The target was a bacterial NAD(P)H-dependent FMN reductase.

Target sequence: MPDRLRLALIIGTTGEGRFGDVLGRWLAGEAQQSGLFDVRVMGLNPPDSLPIQGRWDLSVEGVAAFRDQLAEADAFLVVTPEYNHGYPAGLKHAIDQTVREWAAKPVAFASYGGMSGGLRAVEQLRQVFVEMHAVNVREGLSFHGSSRTFGEDGQPLDLAATRAAAQVMFERMAWWGRALKAARGEAPYWG

Starting minibinder sequence: RVILFFYEENDYEFMFPAFVNEDNEIEKTGVEVEYGDDYDEEEMEKLLKKGEKKFFKKLKEKLS

Structure prediction before any mutation:
Amino acid sequence: MPDRLRLALIIGTTGEGRFGDVLGRWLAGEAQQSGLFDVRVMGLNPPDSLPIQGRWDLSVEGVAAFRDQLAEADAFLVVTPEYNHGYPAGLKHAIDQTVREWAAKPVAFASYGGMSGGLRAVEQLRQVFVEMHAVNVREGLSFHGSSRTFGEDGQPLDLAATRAAAQVMFERMAWWGRALKAARGEAPYWG
Amino acid sequence: RVILFFYEENDYEFMFPAFVNEDNEIEKTGVEVEYGDDYDEEEMEKLLKKGEKKFFKKLKEKLS
Repeated sequence: MPDRLRLALIIGTTGEGRFGDVLGRWLAGEAQQSGLFDVRVMGLNPPDSLPIQGRWDLSVEGVAAFRDQLAEADAFLVVTPEYNHGYPAGLKHAIDQTVREWAAKPVAFASYGGMSGGLRAVEQLRQVFVEMHAVNVREGLSFHGSSRTFGEDGQPLDLAATRAAAQVMFERMAWWGRALKAARGEAPYWG
Repeated sequence: RVILFFYEENDYEFMFPAFVNEDNEIEKTGVEVEYGDDYDEEEMEKLLKKGEKKFFKKLKEKLS
């Protein structure tokens, strides 16, 4: 097997112990078990994350750590709810603190919400990541009903189908990730 | 591992996760709530406390 890619799995909400953490932990386990990734789970929660309260000016320490972890990654998986037909304000704020860390790397999404499954939030985020020079992975996951898609054992109720869809997404992420990593190794993206 | 407890009453739906390590120690817990059109903050808070008591009781039984 080729070397594993470094995957940053970003939980796009603030607050601890919410469904984003449940979904993110399950996805991290599935991604790690795929054999394709070494997974780093990243959050936006204090004290180890970006401050997102008050004015939008952030502490340098939180921003620097967040940016360093993104720079190390070969690929990204963004886990996000849909709030008010959009993505969370804190997630946009975190992206706005970055410069080049996403460039020439794939980004995929796992979303959740009510009937939409968070897909409206995802479509808005895709445009944001185009500006960040990331490659949007076509395959993604959406969880229509949020926590109601999971059982008491912390796994999706439709485990076989959900796992199969996640595996397809991971394989596409890895395909792009390897291709783009090789390209960056041949020539710097920014020239 | 993650353990989820679901509690529903009066159009309020709660999900309480417990994140448990390999030694059966609780790393963290939380809650999410969904509600219908007749949201009442005081009722939601009362049911939240009721649900939390049920959650921790069940969690203690599962981890004992």

Every structure here was computed, and each outcome reflects a prediction about the interface rather than a measured affinity.

## Leucine at position 1

The first mutant had leucine in place of Arg1, at the start of the binder's first strand, and the predicted effect was strongly negative. No reliable model of the complex emerged. Arg1 had only grazed the target's Arg25, so its contacts did not explain so large a loss. The starting design remained the reference.

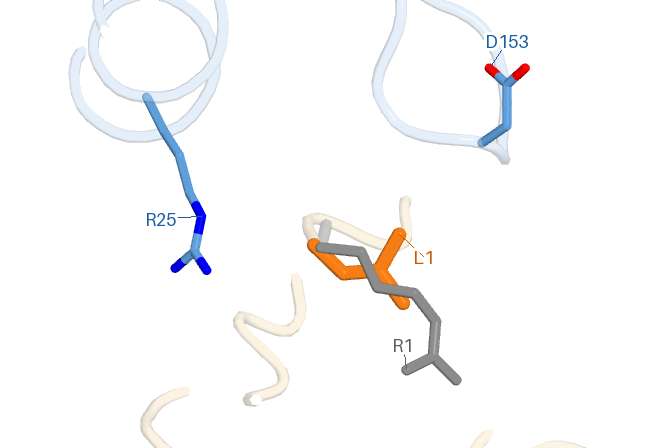
Leucine (orange) in place of Arg1 (gray), laid onto the earlier design's pose, with the target's Arg25 and Asp153 in blue. The close-ups each come from a single predicted structure, whose polar contacts are dashed; the description keeps to bonds found in a majority of the models.

## Tryptophan at position 19

With tryptophan in place of Phe19 on the second strand, the binder outperformed the reference in silico. The phenylalanine had rested against the target's Gly17, Asp21, Val22 and Arg25, and the tryptophan kept all but Arg25. Elsewhere, the binder's Lys28 formed a salt bridge with the target's Glu16, while Val2 drew away from the target's Val22 and Arg25, and Glu27 lost its salt bridge to that arginine. The broader indole ring may have covered this patch better, though the contacts alone showed no obvious net gain. This mutant became the reference.

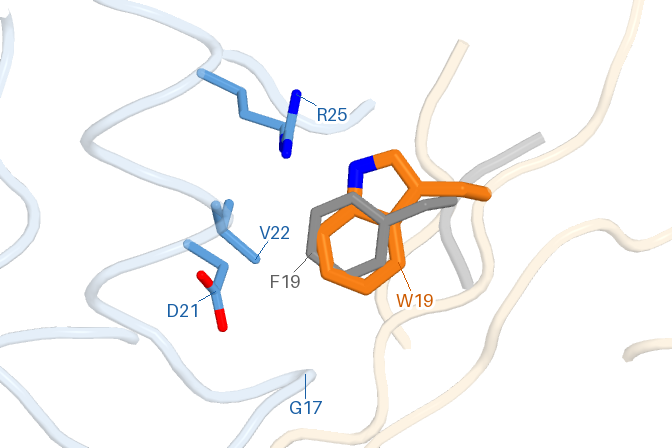
Tryptophan in place of Phe19, with the target's Gly17, Asp21, Val22 and Arg25.

## Glutamine at 2, phenylalanine at 31

Glutamine in place of Val2, together with phenylalanine in place of Val31, was predicted to destabilize the complex severely, leaving no trustworthy binding mode. On the first strand, Val2 had touched the target's Gly154. Val31, in a loop, had made a main-chain hydrogen bond with the target's Gly17. Either substitution might have disturbed its surroundings, and this mutant could not separate them. Neither was kept.

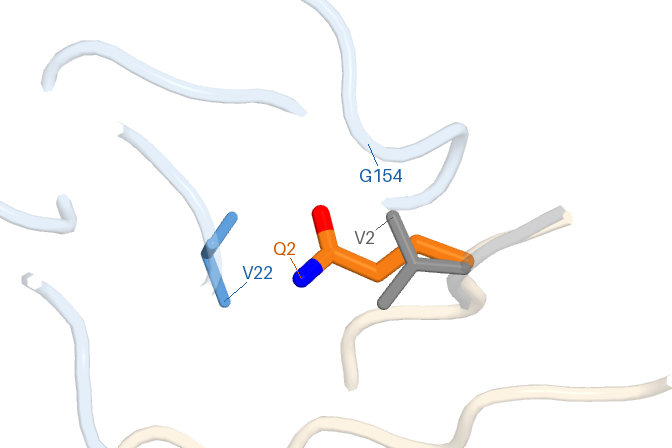
Glutamine in place of Val2, laid onto the earlier design's pose, with the target's Val22 and Gly154.

## Lysine at 4, isoleucine at 32

A mutant carrying lysine in place of Leu4 and isoleucine in place of Glu32 was expected to be a far weaker binder, and could not be placed on the target with confidence. Leu4, on the first strand, had nestled among the target's Val22, Phe150, Gly151, Glu152 and Gly154, pairing its backbone with that of Glu152. Glu32, on the fourth strand, had made a salt bridge with the target's Arg18 and a hydrogen bond to the main chain of the target's Phe19. The pair thus put a charge into a greasy contact and removed one from a polar contact. Either could have been costly, and both were dropped.

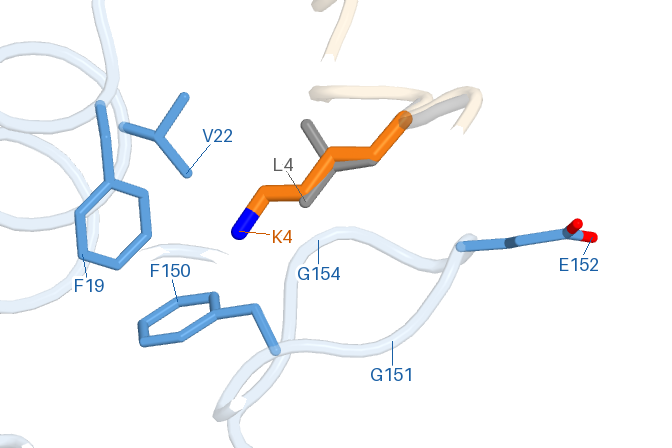
Lysine in place of Leu4, laid onto the earlier design's pose, with target residues including Val22, Phe150 and Glu152.

## Leucines at 6 and 19

Leucine in place of both Phe6 and Trp19 had a large negative predicted effect. Phe6, on the first strand, had lain across the target's Ser147, Phe150, Gly151 and Glu152, while Trp19 had covered its Gly17, Asp21 and Val22. The mutant gave no dependable complex. Leucine preserves hydrophobicity but lacks a flat ring, so lost aromatic surface at one or both sites was a plausible cause. The reference was unchanged.

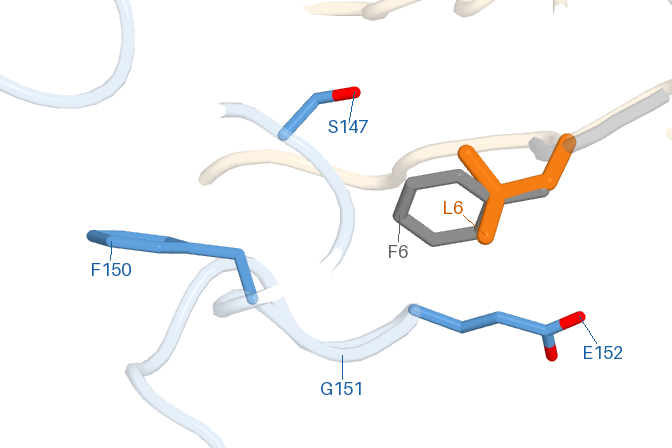
Leucine in place of Phe6, laid onto the earlier design's pose, with the target's Ser147, Phe150, Gly151 and Glu152.

## Glutamine at position 2

On its own, glutamine in place of Val2 underperformed badly in silico and was discarded. Again the binder found no well-defined position, so this substitution was sufficient to account for the earlier result with Phe31. Valine's contact with the target's Gly154 was modest, but its branched, nonpolar side chain favors strand structure and may have helped hold the adjacent Leu4 in position.

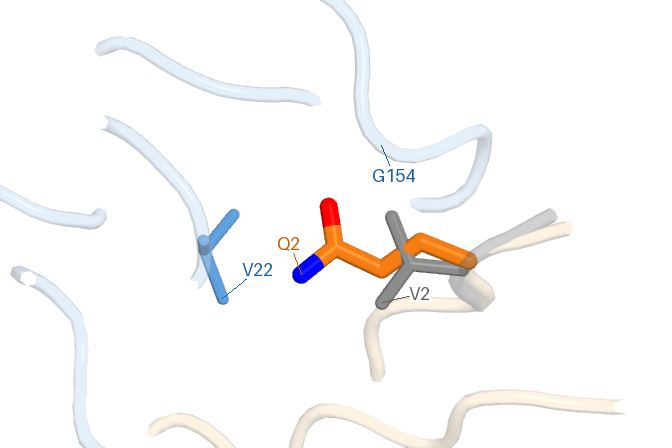
Glutamine in place of Val2, laid onto the earlier design's pose, beside the target's Val22 and Gly154.

## Valine at position 17

Valine in place of Pro17, on the second strand, was predicted to destabilize the complex markedly. Like proline, it touched the target's Val22. However, the binder's Met15 lost contact with the target's Val22 and Ser147, and Lys28 no longer lay against its Glu16. New contacts from Phe6 to the target's Ser146 and from Lys58 to its Glu152 did not compensate. Proline's constrained backbone may have shaped the strand so that Met15 could reach the surface, and proline was retained.

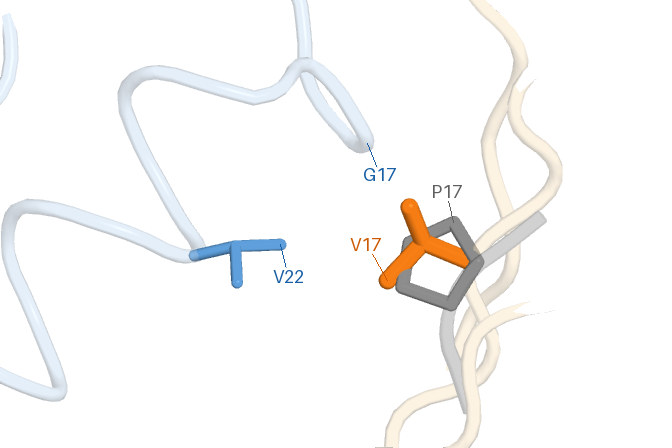
Valine in place of Pro17, with the target's Gly17 and Val22.

## Arginine at position 34

The predicted effect of arginine in place of Glu34, on the fourth strand, was sharply negative, with no credible docked structure. The glutamate had hydrogen-bonded to the target's Ser146. Arginine is longer, opposite in charge and a donor rather than an acceptor, so it probably could not reproduce that interaction. Glu34 stayed.

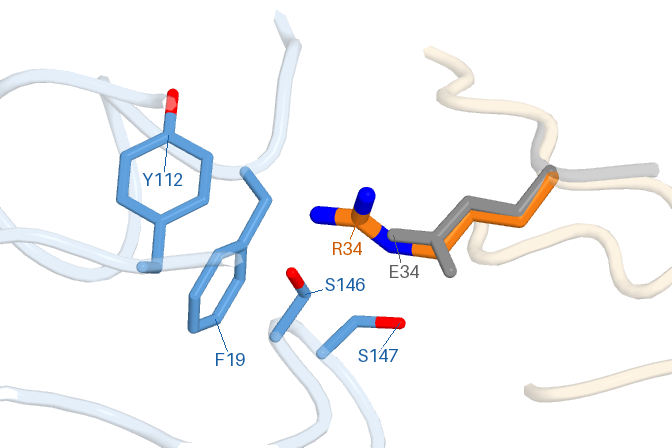
Arginine in place of Glu34, laid onto the earlier design's pose, with the target's Phe19, Tyr112, Ser146 and Ser147.

## Arginine at position 2

Arginine in place of Val2 gave what was expected to be a much weaker binder, and it was set aside. As with glutamine, the placement on the target became uncertain. Both a neutral and a charged long polar side chain had now fared poorly here, suggesting that a compact, nonpolar residue suited the spot beside the target's Gly154.

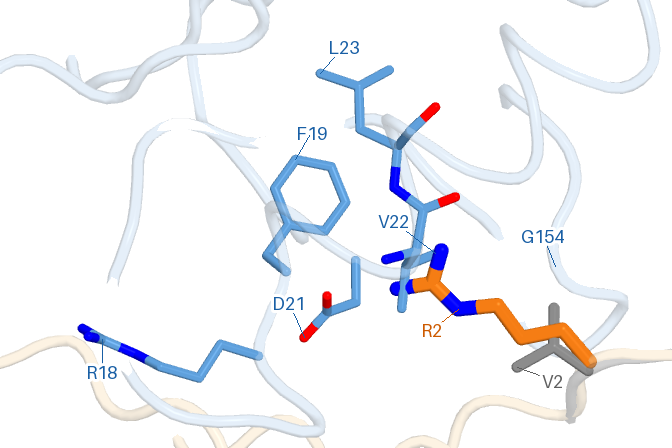
Arginine in place of Val2, laid onto the earlier design's pose, with target residues including Asp21, Val22 and Gly154.

## Aspartate at position 28

Aspartate in place of Lys28, on the third strand, was predicted to stabilize the complex. Reversing the charge exchanged a salt bridge with the target's Glu16 for one with its Arg18. Neighboring contacts followed: Trp19 and the main-chain hydrogen bond of Val31 both switched from the target's Gly17 to Arg18, and Thr29 gained a backbone hydrogen bond to the same arginine, although Glu32 stopped leaning on it. The benefit probably came from organizing this part of the binder around Arg18. The mutant became the new reference.

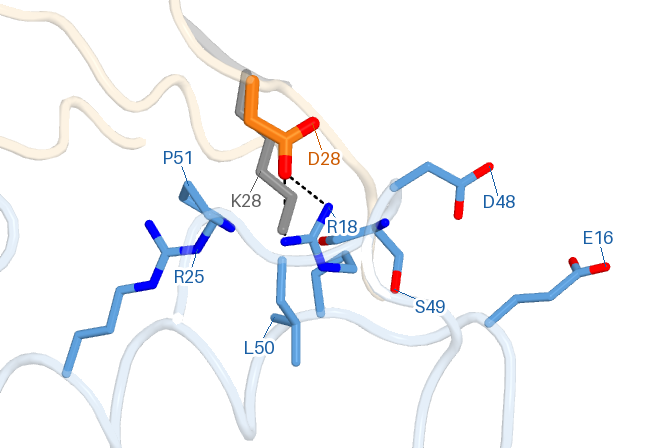
Aspartate in place of Lys28, with target residues including Glu16, Arg18 and Arg25.

## Phenylalanine at 17, serine at 28

Combining phenylalanine in place of Pro17 with serine in place of Asp28 produced a mutant that greatly underperformed in silico. The new ring met the target's Gly17 and Arg18 instead of Val22, and the serine made no lasting contact, forfeiting the salt bridge. The binder's Leu4 also lost the target's Phe150 and Gly151. The damage could not be apportioned, though it agreed with the earlier results favoring proline and aspartate, both of which were kept.

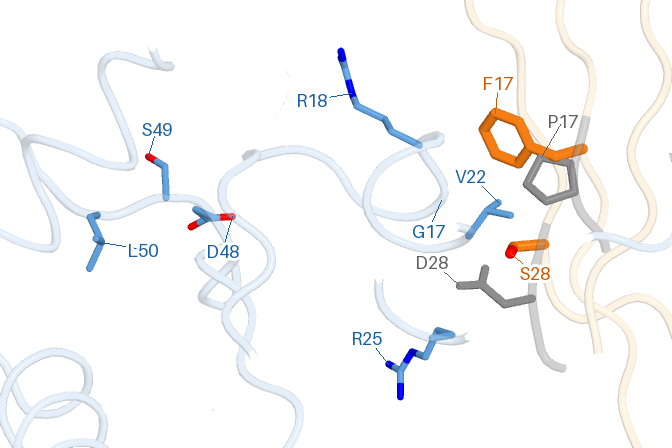
Phenylalanine in place of Pro17 and serine in place of Asp28, with target residues including Gly17, Arg18 and Val22.

## Histidine at position 15

Histidine in place of Met15, on the second strand, was predicted to destabilize the complex heavily, and no convincing arrangement remained. Methionine had fitted against the target's Phe19, Val22 and Ser147. A rigid, polar imidazole was probably a poor match for a largely hydrophobic site that a flexible side chain had filled. The reference stood.

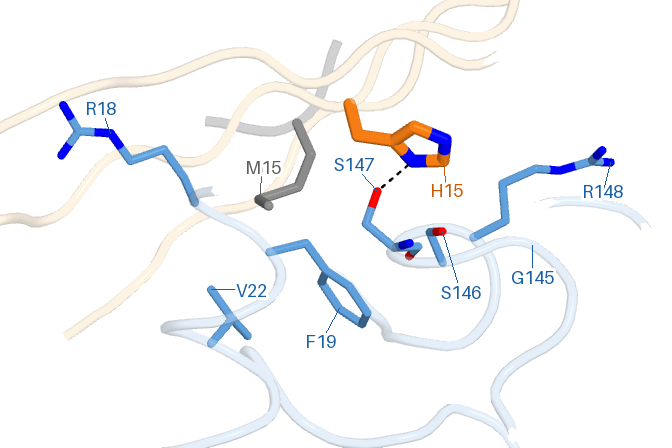
Histidine in place of Met15, laid onto the earlier design's pose, with target residues including Phe19, Val22 and Ser147.

## Tyrosine at position 29

With tyrosine in place of Thr29, on the third strand, the predicted effect was essentially neutral. The backbone hydrogen bond to the target's Arg18 persisted, and the binder's Pro17 picked up a contact with that arginine. Because position 29 engaged the target through its main chain, the side chain probably mattered little. Threonine was carried forward.

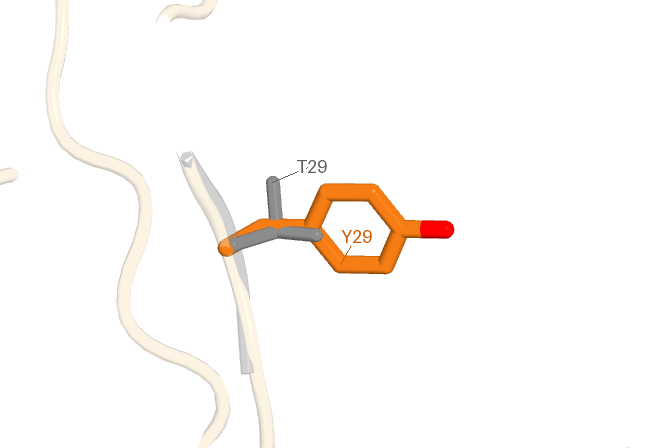
Tyrosine in place of Thr29, with no target residue close enough to be drawn.

## Tryptophan at 3, phenylalanine at 31

The mutant with tryptophan in place of Ile3 and phenylalanine in place of Val31 was expected to be a stronger binder. On the first strand, isoleucine had only brushed the target's Glu152, whereas tryptophan settled against it. Phe31 preserved the main-chain hydrogen bond with the target's Arg18. Some contacts lapsed, including those of the binder's Leu4 with Gly151 and Phe6 with Phe150. The added surface at position 3 was a possible explanation, but neither substitution was tested alone. Both entered the reference.

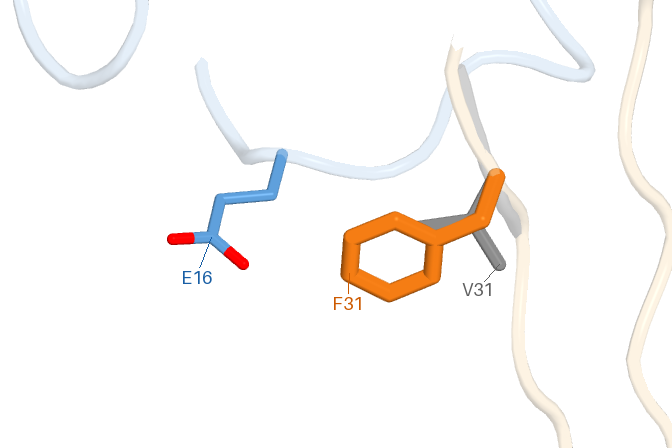
Phenylalanine in place of Val31, with the target's Glu16.

## Glutamate at position 46

Glutamate in place of Lys46, in the binder's helix, had a strongly negative predicted effect and was not adopted. Neither residue made steady contact with the target, yet the binder shifted. Met15 lost the target's Val22, and both Phe31 and Glu32 lost hydrogen bonds to the backbone of its Arg18. The charge reversal may have acted indirectly through the binder's fold, but the contacts did not reveal how.

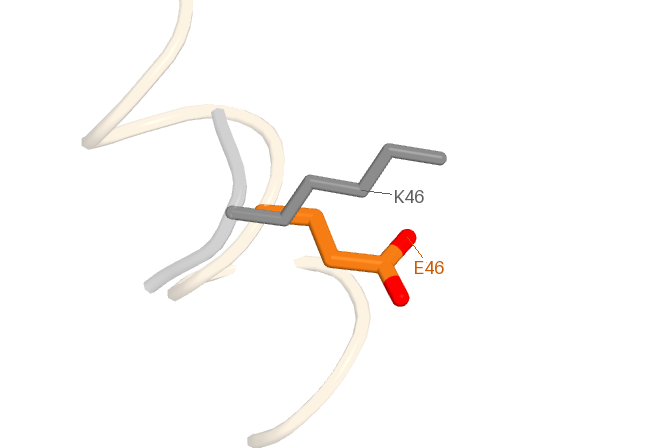
Glutamate in place of Lys46, with no target residue near enough to be drawn.

## The final design and the target's preferences

The best design carried Trp3, Trp19, Asp28 and Phe31. It far outperformed the starting design in silico, and its interface was predicted with confidence.

Final sequence: RVWLFFYEENDYEFMFPAWVNEDNEIEDTGFEVEYGDDYDEEEMEKLLKKGEKKFFKKLKEKLS

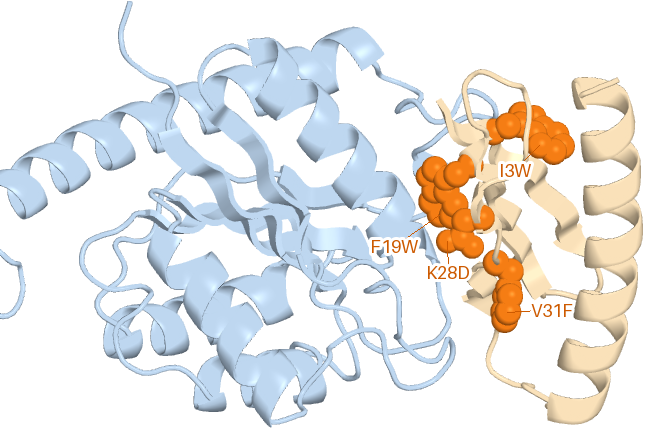
The whole final complex, with the target in pale blue, the binder in pale orange and the side chains that differ from the start as orange spheres.

The predictions favored a hydrophobic strand surface over the target's Phe19, Val22 and the stretch from Ser147 to Gly154. On the binder, this meant flexible Met15, Pro17 and a large aromatic at position 19, with tryptophan preferred to phenylalanine. Leu4, with its backbone paired to the target's Glu152, and the rings of Phe6 and Trp3 completed that surface, though these three were changed only in pairs with other positions.

Around this core, the models favored acidic binder residues: Asp28 facing the target's Arg18, Glu34, which had bonded to its Ser146, Glu32 at the backbone of its Arg18 and Phe19, and the untested Glu13 facing its Arg148. Positions 29 and 31 held Arg18 through their main chains and accepted aromatic side chains.

The predictions argued against long polar residues at position 2, histidine at 15, replacing Pro17 and reversing the charge at 34. They also disfavored leucine at position 1 and glutamate at 46, even though those positions had little or no contact with the target.